User: Which surface of the target does this nanobody cover? The target is a GNAT family acetyltransferase from Sphingomonadales, possibly just one domain of it.

Target sequence: MNALPAGYELTFERIDAVAAHAYLTRSYWSAGIPLATVERALANSLAVAVWHEDAQVALARVVTDRATFAYLADVYVLEDHRGRGLSKAMVQALHDHADLQGLRRWSLFTLDAQSLYASLGWQPLAHPERAMERHFPDVYR

Starting nanobody sequence: EVQLVESGGGLVQAGGSLRLSCVASGIIDDDLILAWYRQPPGNERDWVATIYQDRIVYADSVKGRFTVSRDNAKNTLYLQMNSLEPEDTATYYCWDQDREIWGQGTLVTVSS

Folding the sequences together gives this model.
């Protein structure tokens, strides 16, 4: 994977749940998510963060059994740090992670970031008619 | 600062073809992630296709009808649109993922 710009550090070891909450609670996909929910999600995920000047500025996480499946979620970069390849670096780092090799399926949902994921080998569903969901859009009210 | 300018939109009858161009004011090369998006009137912006190196991926709704190509010498990305349907009516945008820059858009109207 390509090197990050100077001053940015990618790490799996240092994840700031408070910073993640500050972003996720205002995101379109998790508006109103409580801090405790973010903490629980991160505790049960494999997450990667990017740090700049002692602050977490980006995050991605997968929900995974580390054996068969991964669901990629909560990919964000703080507005002032966009356009520097941080999302690409994080997703590639997850793809390359030793515990995530040999999975049968990676899945995600995205409103408008298909260009990023397509460039990294993601495809639209081959059989979207086979996908089903139980959706609770008001869960964080 | 790099700018993207789309052109080639217009009114076309269903079943027809158009070719859109996106000219960049800076360098386009194979290491950039470039894409087409479209925004139907009154709706959200939808992804159309992405090109990165030799990988090209299309949304299901356009696969087999649309073709992306680029000419790095001219700093130009193309979208060839064939077998157009009224549902293809939208403003089409060029997107540079790495620089996070949108073009201003070109309107395509497909009449029945």
């Amino acid at each position: 994977m390509n090197a990050l710009p100077a001053g940015y550090e990618l790490t799996f070891e240092r994840i700031d749940a408070v910073a993640a909450h500050a972003y996720l609670t205002r995101s379109y996909w998790s508006a109103g998510i409580p801090l405790a929910t973010v903490e629980r999600a991160l505790a049960n995920s494999l997450a990667v963060a990017v740090w700049h000047e002692d602050a977490q500025v980006a995050l991605a996480r997968v929900v995974t059994d580390r054996a068969t499946f991964a669901y990629l979620a909560d990919v964000y970069v703080l507005e002032d740090h966009r356009g520097r390849g941080l999302s690409k670096a994080m997703v590639q780092a997850l793809h390359d992670h030793a515990d995530l090799q040999g999975l049968r399926r990676w899945s995600l949902f995205t409103l408008d970031a298909q260009s990023l994921y397509a460039s990294l080998g993601w495809q639209p569903l081959a059989h979207p008619e086979r996908a089903m969901e139980r959706h609770f859009p008001d869960v964080y009210r | 600062e790099v700018q993207l300018v789309e052109s080639g939109g217009g009114l076309v009858q269903a079943g027809g073809s158009l070719r859109l161009s996106c000219v960049a004011s800076g360098i386009i090369d194979d290491d950039l992630i470039l894409a087409w998006y479209r925004q139907p009137p009154g709706n959200e912006r939808d992804w159309v296709a992405t090109i990165y190196q030799d990988r090209i991926v299309y949304a299901d709704s356009v696969k087999g009808r649309f073709t992306v190509s680029r000419d790095n010498a001219k700093n130009t990305l193309y979208l060839q649109m064939n077998s157009l349907e009224p549902e293809d009516t939208a403003t089409y945008y060029c997107w540079d993922q790495d620089r996070e820059i949108w073009g201003q858009g070109t309107l395509v109207t497909v009449s029945s």

Expert: It covers the helical stretch from target Q114 to L120, its flanking loops, and a neighbouring patch made of R82, G83 and K88. The nanobody, or binder, uses all three CDR loops plus framework residues Y37 and W47. Numbering is sequential along each chain, with no antibody scheme. However plausible they seem, all structures and binding effects here are computed rather than measured.

User: With the starting design as the incumbent, how is binding affected by the binder substitution A35D?

Expert: Negatively, and by a large predicted margin. Binder A35, in CDR1, only grazes target S115, and with aspartate there the model finds no reliable binding arrangement. A likely reason is that a larger, charged group is costly to bury in this spot.

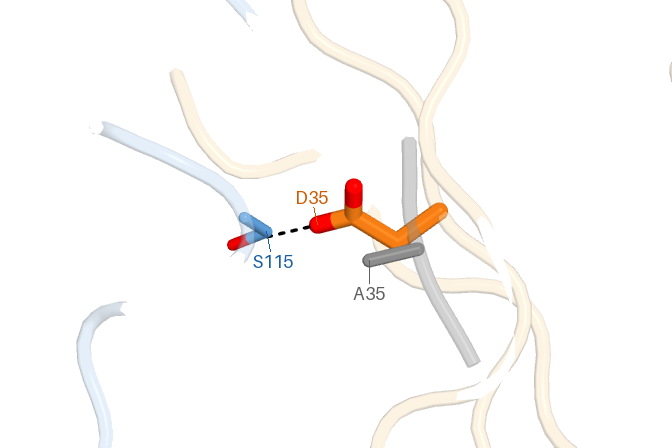
A35D is shown beside target S115, with the old side chain gray, the new one orange and target residues blue. Only one of the repeated predictions is pictured each time, with dashes for its possible hydrogen bonds; some don't hold up in repeat predictions, and the text doesn't count them.

User: Rank Q97E/D98N against the incumbent: which binds more strongly?

Expert: The incumbent, according to the prediction. In CDR3, E97 keeps the glutamine's hydrogen bond to target S115 and its contact with L116. Binder D98 brushes target G83, R84 and K88, whereas N98 brushes only G83. Moving the negative charge may suit this basic patch less well, but the two effects can't be separated.

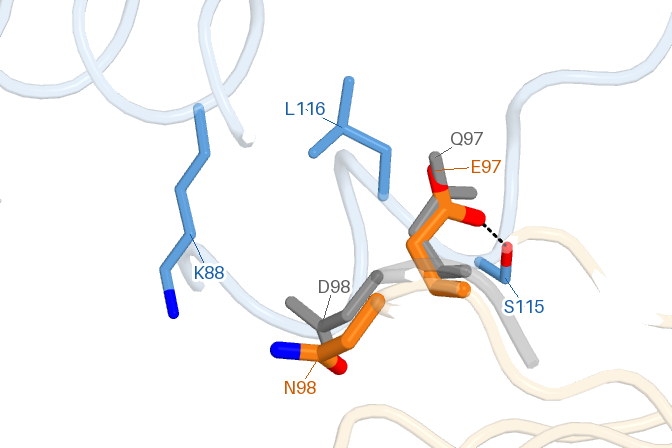
Q97E/D98N is shown with target K88, S115 and L116.

User: Explain what T50M does to binding.

Expert: It is predicted to impair binding severely. Binder T50, in CDR2, sits against target S115 and A118, while the methionine candidate has no dependable placement. Those small residues let the helix come close, probably leaving little room for a long side chain.

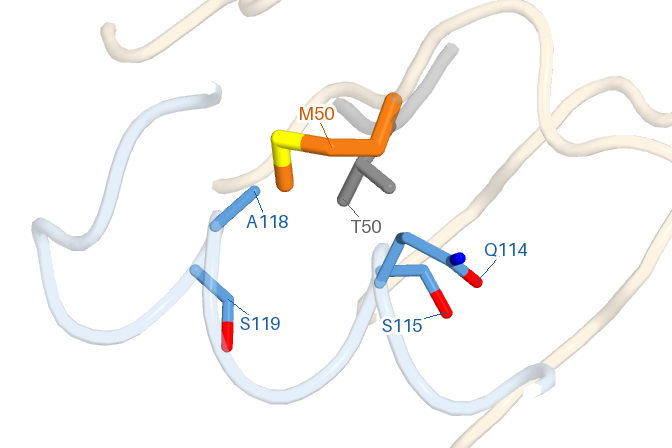
T50M is shown with target Q114, S115, A118 and S119.

User: Consider Y52F. Does it raise, lower or preserve binding?

Expert: It preserves it in the model, and the incumbent stays. Binder Y52, in CDR2, rests against target S119 and hydrogen-bonds to K88. Phenylalanine loses that bond but keeps the S119 contact, which suggests the hydroxyl is dispensable.

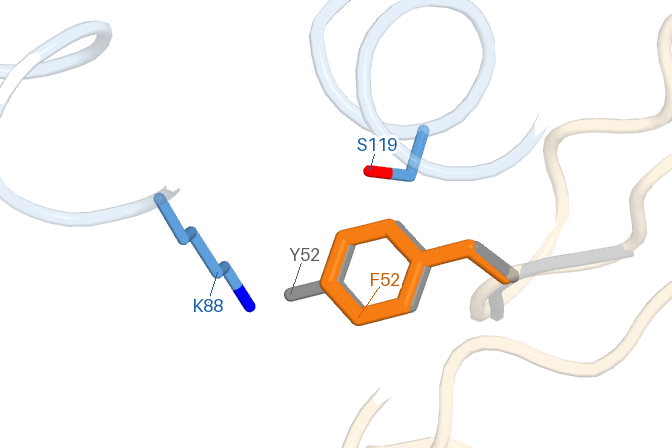
Y52F is shown with target K88 and S119.

User: In short, what is the expected effect of T50V/Y52L?

Expert: It is expected to diminish binding greatly. The incumbent's T50 meets target S115 and A118, and its Y52 meets K88 and S119, but this candidate has no convincing bound structure. Valine is about threonine's size without the hydroxyl, and leucine replaces a flat ring with a branched chain. Either or both could be responsible.

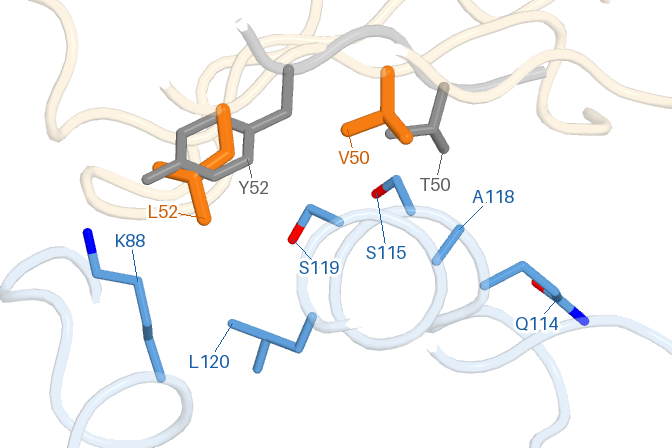
T50V/Y52L is shown with target K88, Q114, S115 and A118 to L120.

User: Does I33T/Q97H weaken the interaction?

Expert: No, the predicted interaction tightens, and this candidate becomes the incumbent. In CDR1, I33 simply lies against target K88 and S119, whereas T33 hydrogen-bonds to both. H97 gives up the glutamine's bond to target S115, keeps its L116 contact and also touches K88.

Nearby, binder D98 gains a salt bridge to K88, while binder Y52 loses its bond to that lysine. Better polar pairing around K88 may explain the gain, though neither substitution can take sole credit.

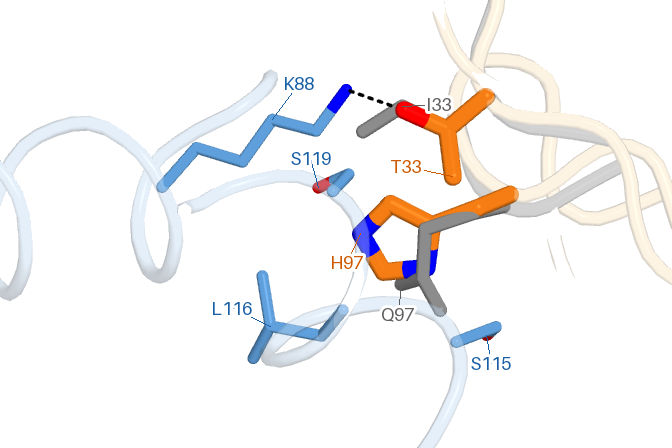
I33T/Q97H is shown with target K88, S115, L116 and S119.

User: How is binding affected by adding R55T/W95S?

Expert: Very negatively, the prediction says. Binder R55, in CDR2, hydrogen-bonds to the backbone of target S119 and lies along S119 and G121. Binder W95, in CDR3, hydrogen-bonds to target S115. The candidate can't be placed with confidence. Both replacements are much shorter and may fail to reach those partners, but their shares of the loss are unknown.

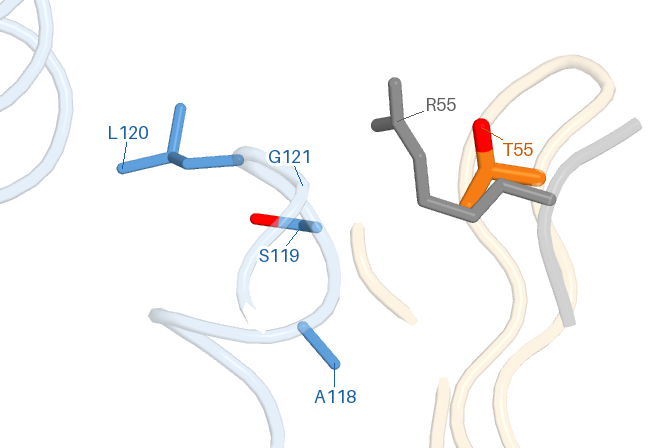
R55T is shown with target A118, S119, L120 and G121.

User: Which binds more strongly, Y52W/R55Y or the incumbent?

Expert: The incumbent is predicted to be far stronger. Its Y52 touches target S119 and its R55 bonds to that residue's backbone, whereas the candidate yields no trustworthy complex. Two bulky rings might crowd the end of the helix, and tyrosine can't reproduce arginine's flexible reach. Neither explanation is tested alone here.

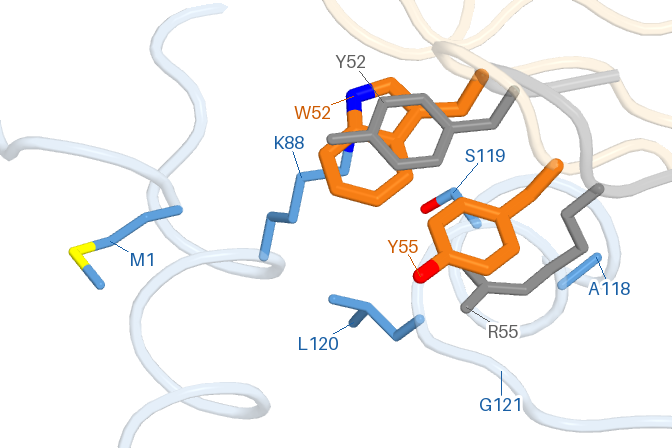
Y52W/R55Y is shown with target M1, K88 and A118 to G121.

User: What does H97L do to binding?

Expert: It enhances modelled binding, so the incumbent now carries T33 and L97. Histidine touches target K88 and L116, while leucine touches just L116. Binder T33 also loses its hydrogen bond to target S119. The design improves despite those losses, plausibly because leucine makes a better hydrophobic partner for L116.

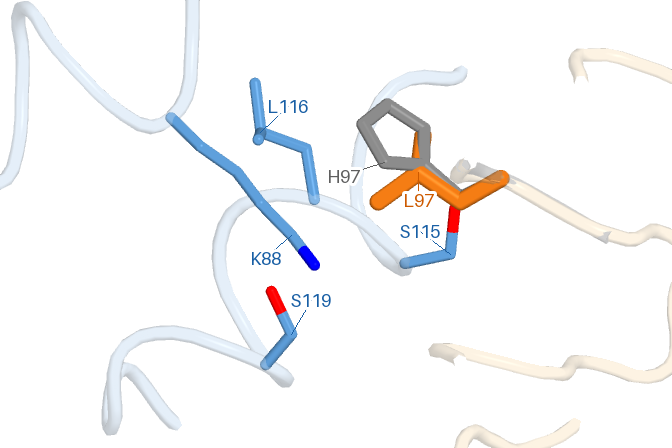
H97L is shown with target K88, S115, L116 and S119.

User: Does R55K raise, lower or preserve binding?

Expert: It lowers predicted binding. Arginine bonds to the backbone of target S119 and rests on G121, but lysine only skims them. A new contact between binder V57 and target P124 doesn't make up for it. Since both side chains are positive, arginine's length and broad hydrogen-bonding tip seem to matter beyond its charge.

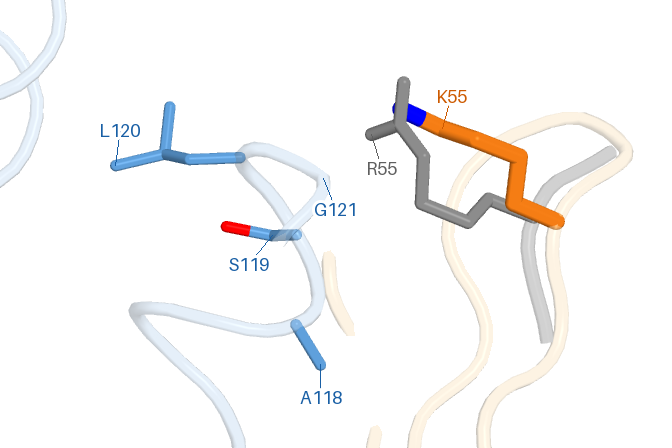
R55K is shown with target A118, S119, L120 and G121.

User: And what is the expected effect of R55K/L97H together?

Expert: A large drop in predicted binding. K55 has no consistent contact with the target, so arginine's bond to the S119 backbone is gone. H97 still touches target L116, as leucine does. Each replacement also fares worse separately, so their costs probably combine.

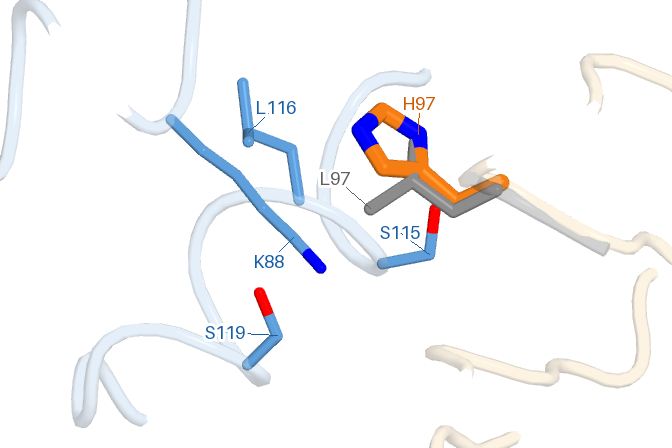
L97H is shown with target K88, S115, L116 and S119.

User: Does T33A weaken the interaction?

Expert: Yes, the modelled interaction weakens sharply. Binder T33 hydrogen-bonds to target K88 and nestles against S119. Alanine loses the bond and hardly reaches S119. The position apparently needs some bulk, which the original isoleucine also supplies, and threonine adds a hydroxyl for the lysine.

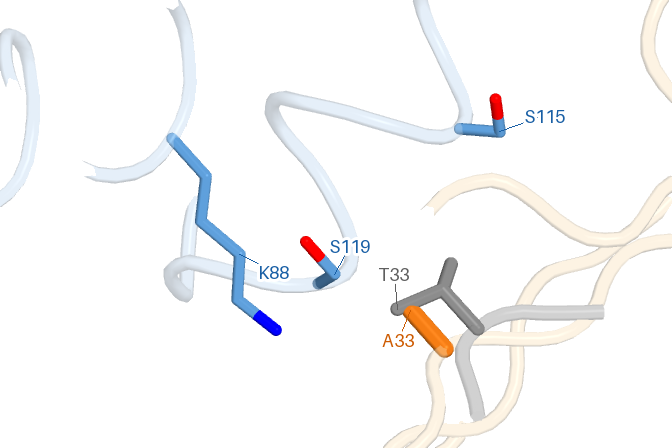
T33A is shown with target K88, S115 and S119.

User: How is binding affected by L97I?

Expert: Negatively, with a large computed loss. Binder L97 sits against target L116, but the isoleucine candidate finds no reliable binding arrangement, so contacts can't explain the drop. Isoleucine is similarly hydrophobic but branches next to the backbone, unlike leucine, histidine, glutamine or glutamate. That shape may fit poorly or disturb CDR3.

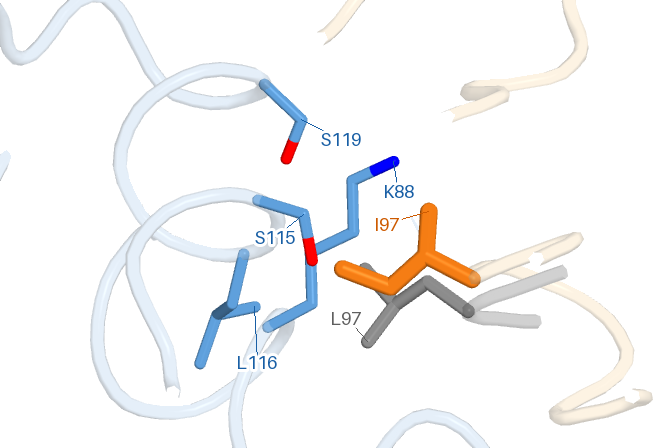
L97I is shown with target K88, S115, L116 and S119.

User: Rank D98T/E100W against the incumbent.

Expert: The incumbent appears much stronger in the prediction. Its D98 forms a salt bridge with target K88, and its E100, also in CDR3, lies against R82 and G83 and bonds to the G83 backbone. The candidate has no credible docked structure. Removing two acids facing a basic patch is a plausible cause, though tryptophan's bulk could contribute.

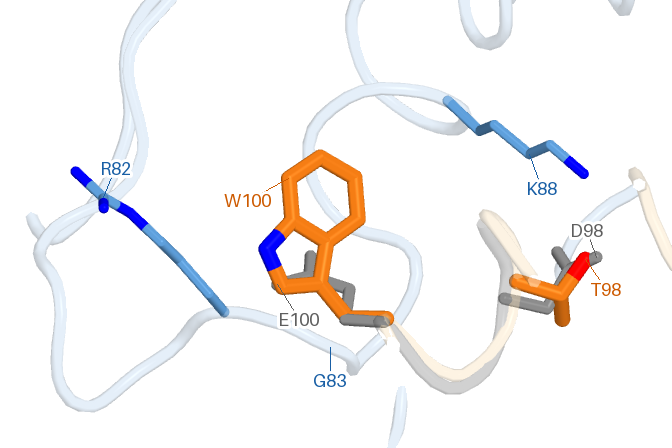
D98T/E100W is shown laid onto the earlier design's pose, with target R82, G83 and K88.

User: Explain what T50W/R55H does to binding.

Expert: It is predicted to impair binding heavily, with the candidate's position on the target left uncertain. Tryptophan is probably too large for the space binder T50 occupies beside target S115 and A118. Histidine may be too short to copy R55's bond to the target S119 backbone. Both ideas fit the single substitutions at these positions, but this pair doesn't distinguish them.

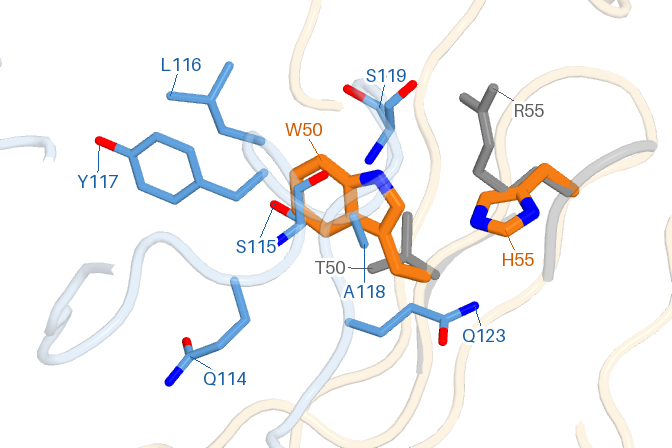
T50W/R55H is shown laid onto the earlier design's pose, with target Q114 to S119 and Q123.

User: Which design comes out best overall?

Expert: The one carrying I33T/Q97L relative to the start. Its predicted binding is far better than the starting design's, although the modelled interface is only moderately confident.

Final nanobody sequence: EVQLVESGGGLVQAGGSLRLSCVASGIIDDDLTLAWYRQPPGNERDWVATIYQDRIVYADSVKGRFTVSRDNAKNTLYLQMNSLEPEDTATYYCWDLDREIWGQGTLVTVSS

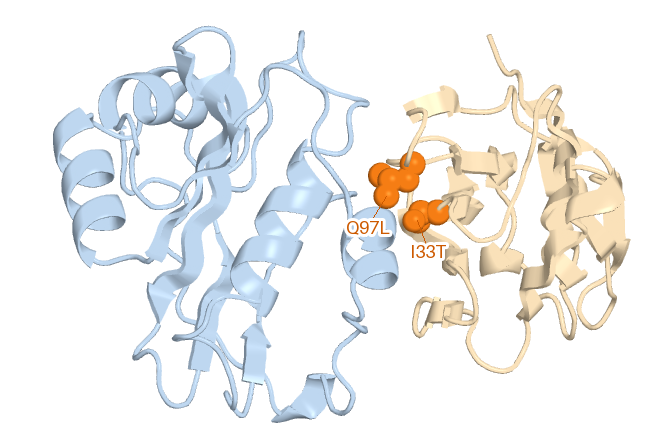
The whole final complex is shown with the target pale blue, the binder pale orange and side chains that differ from the start as orange spheres.

User: So what does this target want from a binder?

Expert: The predictions favor a close fit along the target's helix, with polar partners around K88. On the binder, that means threonine at 33 to hydrogen-bond to K88, leucine at 97 against L116, and arginine at 55 to reach the S119 backbone. Small residues suit 35 and 50, where alanine and threonine are retained. An aromatic ring at 52 covers S119, and its hydroxyl looks optional.

The favored design also keeps binder D98 and E100 facing the target's basic patch and W95 bonding to S115, though these are only changed in pairs. Binder Y37 bonds to target S115 and the D112 backbone, W47 meets Q114, S115 and P124, and V57 meets A118 and Q123. Those three are never varied, so their importance is inferred from contacts alone.

The predictions argue against aspartate at 35, long or bulky side chains at 50, alanine at 33, and stripping the acids from CDR3. They also disfavor the seemingly conservative R55K and L97I, which suggests that this surface needs the right shape as well as the right charge or hydrophobicity.